# Substitutions in a nanobody against a DUF1080 protein

A tryptophan set in a helix is the landmark of this site on the DUF1080 domain-containing protein from Nitrososphaerota. The site also includes other hydrophobic side chains and loops rich in aspartate. None of these nanobodies was made or assayed; all structures and outcomes were computed.

Target sequence: MILTINNDDGFVNLFDGRDQEGWCMAGPGRFQIIKQERALESEDGMGLLWYTKKKYNDFILKIDWKVKRKNDNSGVFVRFSDPGNDPWIAVNTGYEIQIDDLALPEGRPVHKTGAIYGLAAPVTLASKPVGEWNTFEIKAIDQNYTVILNNKKVIPSFFGNRLTKGYIGIQNHDVDSHVSFKNIRIREL

Starting nanobody: QVQLQESGGGLVQAGGSLRLSCAASGRTFRSSTMGWFRQAPGKEREFVATINGYRGDTYYTDSVKGRFTISRDNAKNTVYLQMNSLKPDDTAVYYCAAGNPWYSYLNEESKADYWGQGTQVTVSS

This is the structural model for those sequences.
């Protein structure tokens, strides 16, 4: 019998830093493994890298991310339907926790880092400087969503109206954005 | 930063044709979802046509289906609107818009991040 080792606090790693086993792209572009950092970095966007092995109901998702430029764009999608090769399924069926510090051109709060894109603005901005690692903690229980960025509760409570069970993914936004992700781990509730 | 510049407007008789162009400069055009909107005198700006960057899927408002064709040329960073069988009701200022590649259609003003200055199309009755 092979024992699966979980994190001490009940979290399971979805990305082990070595390869993308269990993950698929929907749409073009790719994520590259940066071995020195045990991270994924977006390249040649647009596209969605999504974890194919399991749908998640209620959960806490933790994910570390880093930008190379202040205007890099990405996001974390949760609870979306099987996208096949169509990344827009994540937009139409799930929610996106945004990574975009500037939200150019207008800087609308509902488009800034920590927002539930277009639906809920963060109550505070908590991104670390360019080149430093940030941590999202995304909690979803029934239709209630909480987003914590760097130990600050940026979305205290958002009530959704979409699926409560679905997939997890990360966004490769555009050809100019290079956003790195690591330590992708989830705890089912 | 993205800048959009429309051209190709003018005066045309009913039943005629015009081709609008929208040249984009700045950030990468290739993945952007693009659209055309129009505003007739005394009316609110309305959606006309959209084309996304990934697959080039198109969508049109009902009143222009079969008469207008949106297309894009990524090598020239240009989107086009071919307008055939023009009617007086098509008279408007036509605006090019660019939005997030993660909208499959740019069919609402709120989805547009960047706008052109507009080009006048006048269809004589």
């Amino acid at each position: 019998m092979i024992l699966t080792i979980n994190n001490d606090d009940g979290f399971v790693n979805l990305f082990d830093g070595r390869d993308q086993e269990g993950w698929c792209m929907a749409g073009p572009g790719r994520f590259q493994i940066i071995k020195q950092e045990r991270a994924l970095e977006s390249e040649d966007g647009m596209g969605l890298l999504w974890y194919t092995k399991k749908k998640y109901n209620d959960f806490i998702l933790k994910i570390d991310w880093k930008v190379k430029r202040k205007n890099d764009n990405s996001g974390v999608f949760v609870r979306f339907s099987d996208p096949g090769n169509d990344p827009w399924i994540a937009v139409n069926t799930g929610y996106e926790i945004q990574i975009d510090d500037l939200a150019l051109p207008e800087g609308r709060p509902v488009h800034k880092t920590g927002a539930i894109y277009g639906l809920a603005a963060p109550v505070t901005l908590a991104s670390k400087p360019v080149g430093e690692w940030n941590t999202f903690e995304i909690k979803a229980i029934d239709q209630n969503y909480t987003v914590i960025l760097n130990n600050k509760k940026v979305i205290p409570s958002f009530f959704g109206n979409r699926l409560t069970k679905g997939y997890i993914g990360i966004q490769n936004h555009d050809v100019d954005s290079h956003v790195s992700f690591k330590n992708i781990r989830i705890r089912e509730l | 930063q993205v800048q959009l510049q429309e051209s190709g407007g003018g005066l045309v008789q009913a039943g005629g044709s015009l081709r609008l162009s929208c040249a984009a400069s700045g950030r990468t055009f290739r993945s952007s979802t693009m659209g055309w909107f129009r505003q007739a005198p005394g009316k609110e700006r309305e959606f006309v046509a959209t084309i996304n960057g990934y697959r080039g899927d198109t969508y049109y408002t009902d009143s222009v289906k079969g008469r207008f064709t949106i297309s894009r040329d990524n090598a020239k960073n240009t989107v086009y609107l071919q307008m055939n069988s023009l009617k007086p009701d098509d008279t408007a200022v036509y605006y090019c818009a660019a939005g997030n590649p993660w909208y499959s259609y740019l069919n609402e003003e709120s989805k547009a991040d960047y706008w052109g200055q507009g080009t006048q199309v006048t269809v004589s009755s």

Numbering runs sequentially along each chain, not by an antibody scheme. In the starting model, the binder's CDR1 met target Asp174 and Val175, CDR2 lay against target Trp88, and CDR3 placed Trp102 among target residues including Met46, Leu48, Phe77, Val91 and His173. Each variant was compared with the parent sequence, meaning the best design up to that point.

## Y54K+D113E

Y54K+D113E ranked far worse than the parent sequence. In CDR2, Tyr54 had rested against target Gly27, Pro28 and Trp88 and hydrogen-bonded to Asn85, while Asp113 in CDR3 had touched target Pro105. The variant could not be placed reliably. Lysine may suit that nonpolar patch poorly, but neither substitution was tried alone.

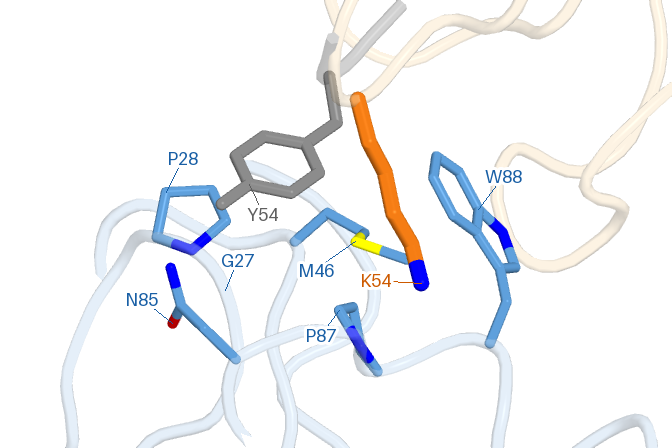
Y54K overlaid on the parent pose near target Gly27, Pro28 and Trp88, with the old side chain gray, the new one orange and target residues blue. In every panel, a dashed line is a polar contact in that particular model; the description keeps to bonds found in a majority of the models.

## N52I+Y54W

The CDR2 pair N52I+Y54W left the ranking about level and was not kept. Trp54 covered the same target patch as tyrosine and added Met46 and Pro87, but lacked the Asn85 hydrogen bond. Binder positions 52 and 104 both lost contact with target Trp88, so gains and losses may have cancelled.

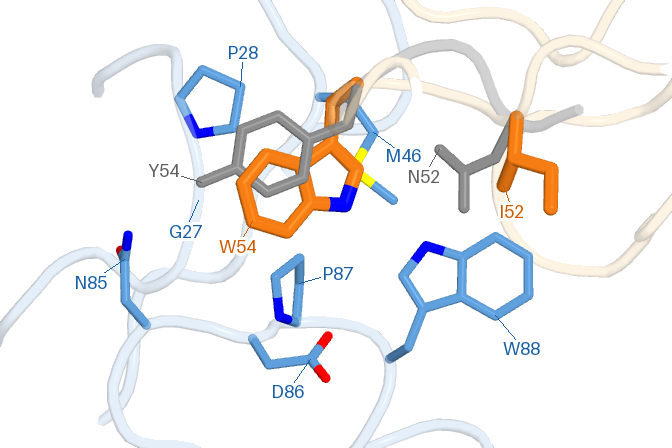
N52I+Y54W beside target Pro28, Met46, Pro87 and Trp88.

## S31G+W102Y

S31G+W102Y was expected to reduce affinity sharply. Ser31 in CDR1 had only grazed target Asp174, whereas binder Trp102 had filled a largely hydrophobic pocket and hydrogen-bonded to the backbone of target His173. With no dependable model of the complex, either the smaller ring or the more flexible glycine could have contributed.

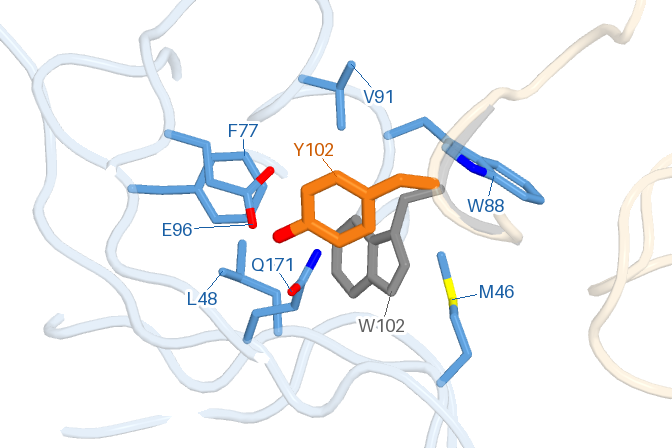
W102Y overlaid on the parent pose among target Met46, Leu48, Phe77 and Val91.

## T28R+Y103F

With T28R+Y103F, predicted affinity was essentially unchanged, and the parent sequence stayed. In CDR1, Arg28 traded threonine's contact with target Val175 for salt bridges to Asp174 and Asp176, but approached the target's positive Arg69. In CDR3, Phe103 lacked the hydroxyl for bonding to target Tyr117, and binder Tyr114 left target Pro105. These costs plausibly offset the new charge pairs.

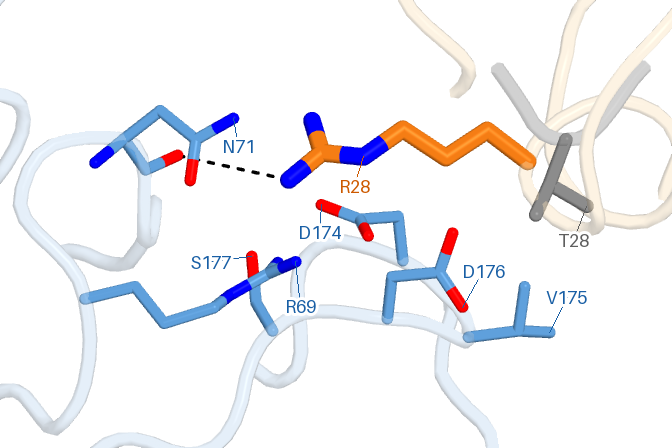
T28R near target Arg69, Asp174 and Asp176.

## Y54W+S104R

Y54W+S104R ranked better and became the parent sequence. Binder Trp54 spread across target Gly27, Pro28, Asn85, Pro87 and Trp88. In CDR3, Arg104 preserved serine's contact with target Trp88 and added a salt bridge to Asp86. Arginine can lay its long side chain against a ring while its charged tip reaches an acid, although this pair did not separate the two contributions.

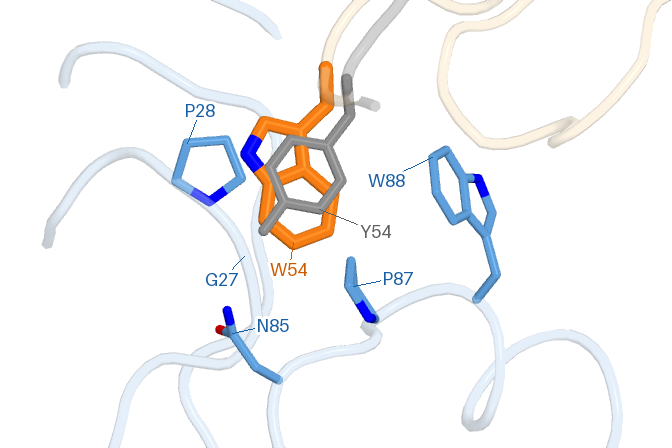
Y54W with target Gly27, Pro28, Asn85, Pro87 and Trp88.

## N52I+R104V

A worse ranking followed N52I+R104V. Binder Val104 still lay against target Trp88 but could not pair with Asp86, and binder Ile52 only brushed that tryptophan. New CDR1 contacts with target Asp44, Val175 and Asp176 did not compensate. The missing salt bridge was a likely cost, though Ile52 may have shared the blame.

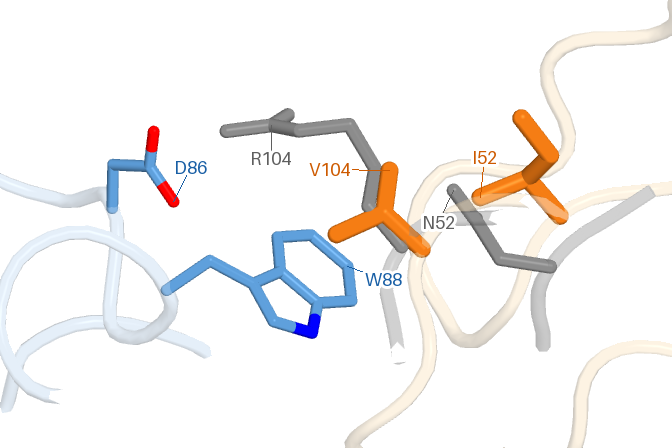
N52I+R104V beside target Asp86 and Trp88.

## R27D+W54T

R27D+W54T was expected to reduce affinity greatly. Arg27 in CDR1 had formed a salt bridge with target Asp72 and hydrogen bonds to the backbones of Asn71 and Asp176; aspartate held no lasting contact there. The nanobody adopted a different pose, with its Thr54 merely skimming target Val91 and Asn92. Charge reversal beside acidic loops and loss of the large ring could both have mattered.

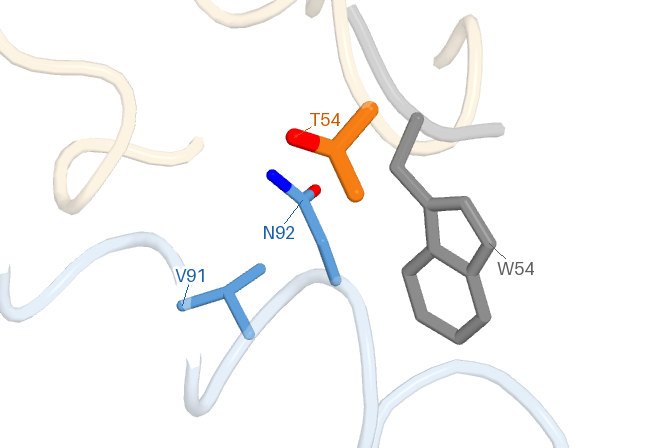
W54T near target Val91 and Asn92, with the parent binder overlaid on the new pose.

## W54D

On its own, W54D ranked far worse. The binder's indole had covered the target surface around Pro28 and Trp88, and no trustworthy arrangement emerged without it. Aspartate is small and costly to remove from water, which probably made it a poor match for this patch.

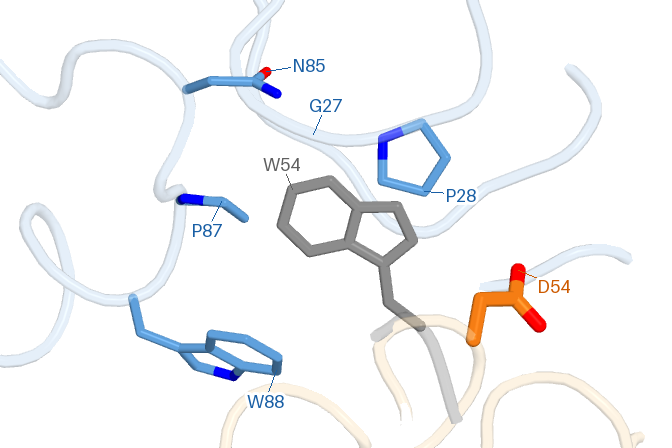
W54D overlaid on the parent pose beside target Gly27, Pro28 and Trp88.

## W102T+D113G

Predicted affinity fell steeply with W102T+D113G. In the parent sequence, these CDR3 residues had occupied the hydrophobic pocket and touched target Pro105, respectively. The variant's placement was uncertain. Threonine would probably leave much of the pocket empty, and glycine might also loosen the loop.

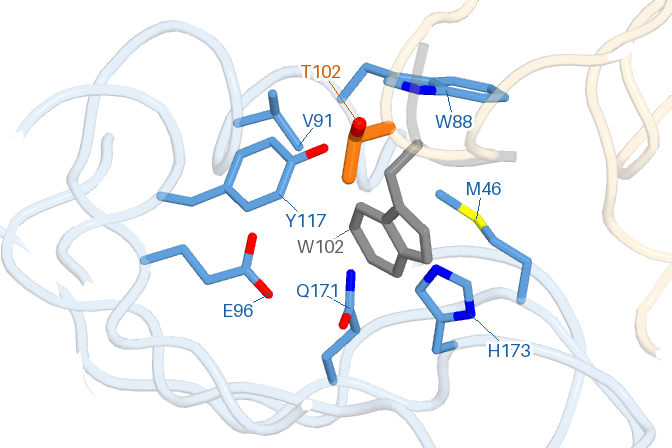
W102T with target Met46, Trp88, Val91 and His173.

## W54Y+W102Y

W54Y+W102Y ranked worse than the parent sequence. Binder Tyr54 retained most of its patch and hydrogen-bonded to target Asn85. Binder Tyr102 stayed in the pocket, bonding to the backbones of target Gly47 and Asn172, but lost Leu48, Pro87 and the bond to His173. Tyrosine could therefore fit at both positions, yet its polar contacts apparently did not repay the loss of ring area.

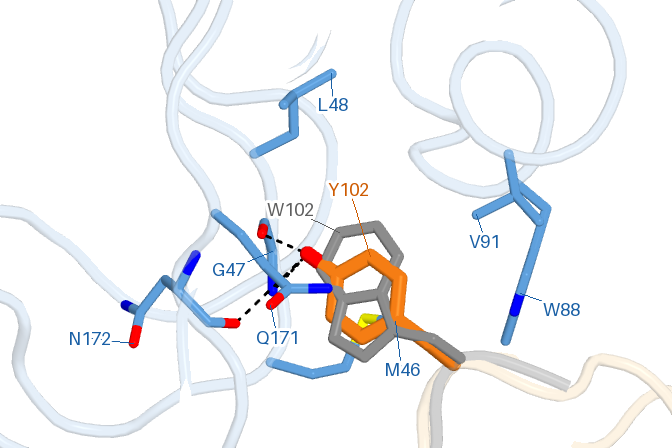
W102Y among target Gly47, Leu48, Val91 and Asn172.

## S31D+D113S

S31D+D113S was expected to enhance affinity, and both substitutions were carried forward. Where binder Ser31 had made only glancing contacts, Asp31 hydrogen-bonded to the backbone of target Val175, and nearby Arg27 in CDR1 gained a salt bridge to target Asp176. Binder Ser113 touched target Pro105 as aspartate had. The visible gains lay in CDR1, but either substitution could have helped.

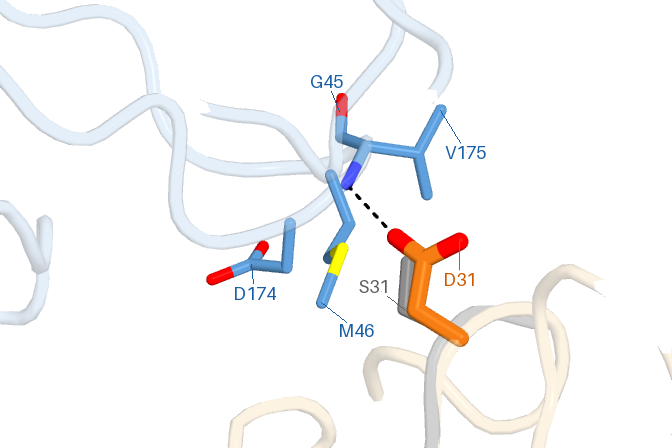
S31D beside target Gly45, Met46, Asp174 and Val175.

## D31A+Y103F

The variant D31A+Y103F ranked worse. Binder Ala31 lost the hydrogen bond to target Val175, and binder Phe103 lost the one to target Tyr117. Arg27 and Thr28 in CDR1 also shed contacts, suggesting that Asp31 had helped seat the loop, though its effect was not isolated.

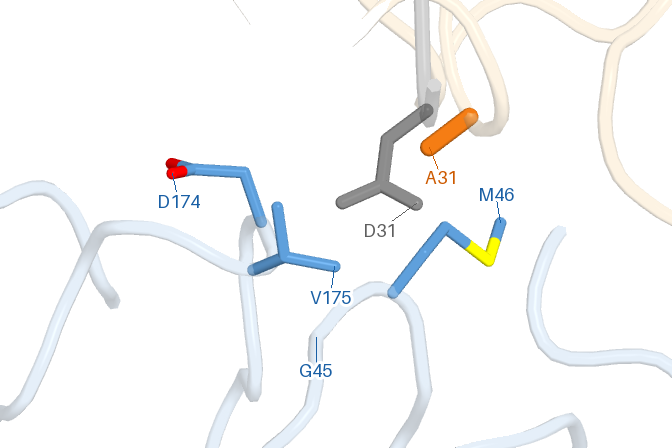
D31A beside target Gly45, Met46, Asp174 and Val175.

## R55P

R55P ranked better and joined the parent sequence. Arg55 in CDR2, originally paired with target Asp86, by now scarcely reached it, and proline made no persistent contact. Binder Thr28 gained a hydrogen bond to target Asp174, and the backbone of binder Trp102 gained one to target Trp88, while CDR2 lost some packing. Proline may have restrained the loop usefully; its own contacts did not explain the gain.

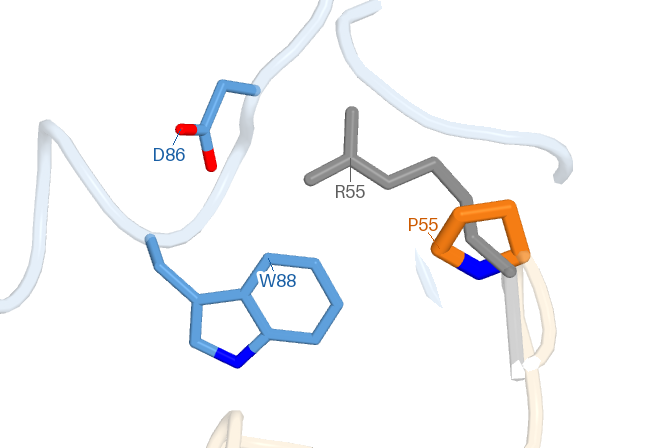
R55P near target Asp86 and Trp88.

## R27G+N52W

A large drop in expected affinity came with R27G+N52W. Glycine erased binder Arg27's salt bridges to target Asp72 and Asp174 and its hydrogen bonds to Asn71, Asp176 and Ser177. Binder Thr28 also lost hold of target Asp174. Binder Trp52 found no stable partner, but Asn52 had hardly touched the target either. The lost arginine network was the likelier cause, although tryptophan's bulk could not be excluded.

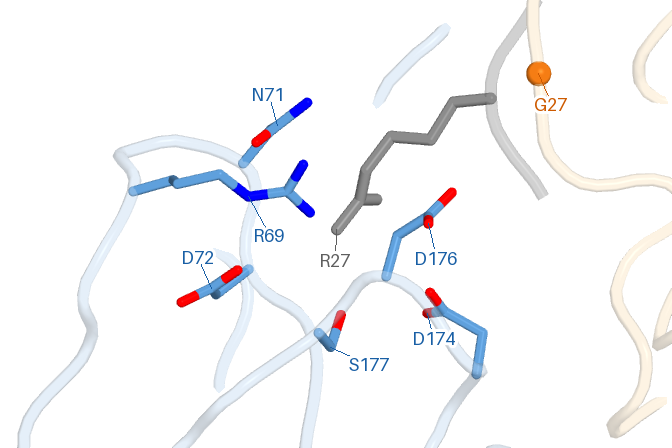
R27G with target Asn71, Asp72, Asp174, Asp176 and Ser177.

## W54Y

The single reversion W54Y ranked worse and was dropped. Binder Tyr54 still covered target Gly27 and Pro28 but no longer reached Trp88, and binder Thr28 lost its hydrogen bonds to target Asp174 and Asp176. This comparison isolated tryptophan's advantage in this background, probably because its larger ring spanned the whole patch.

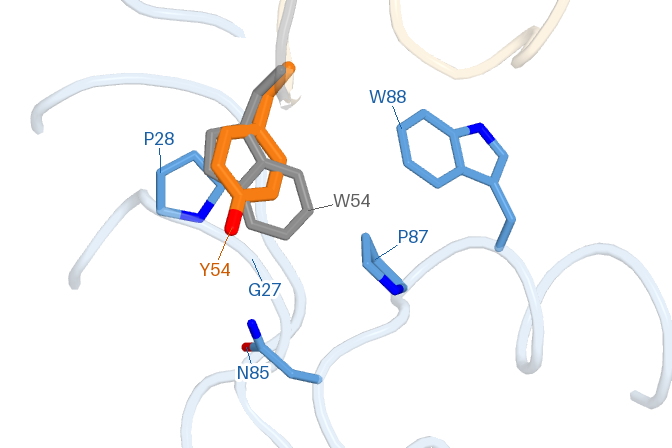
W54Y beside target Gly27, Pro28 and Trp88.

## S31D+Y54W+R55P+S104R+D113S

The best design overall combined S31D+Y54W+R55P+S104R+D113S. It ranked far better than the starting nanobody, and its interface was predicted with confidence.

Final sequence: QVQLQESGGGLVQAGGSLRLSCAASGRTFRDSTMGWFRQAPGKEREFVATINGWPGDTYYTDSVKGRFTISRDNAKNTVYLQMNSLKPDDTAVYYCAAGNPWYRYLNEESKASYWGQGTQVTVSS

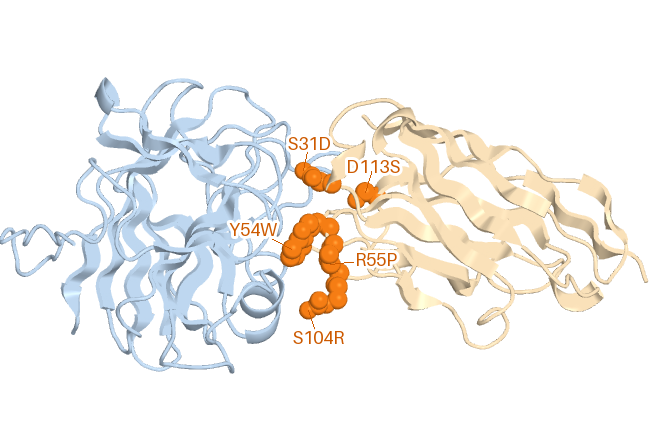
The final complex, with the target pale blue, the binder pale orange and side chains that differ from the start as orange spheres.

## What the target wants from a binder

The predictions favored two large aromatic anchors on the binder: Trp102 in the pocket lined by target Met46, Leu48, Phe77 and Val91, and Trp54 across target Gly27, Pro28 and Trp88. Around them, they favored polar partners for the acidic loops. Binder Arg27 paired with target Asp72 and Asp174, binder Arg104 paired with target Asp86, and Thr28 and Asp31 in CDR1 hydrogen-bonded along the target loop from Asp174 to Asp176. Proline was preferred to arginine at binder position 55, and serine sufficed at 113.

The models argued against small or charged residues at either anchor and, less strongly, against tyrosine at 54. Variants carrying tyrosine at 102, or losing Arg27 or Arg104, also ranked worse, though always alongside a second substitution. Added hydrogen bonds and salt bridges did not guarantee better predicted affinity when existing contacts were given up with them.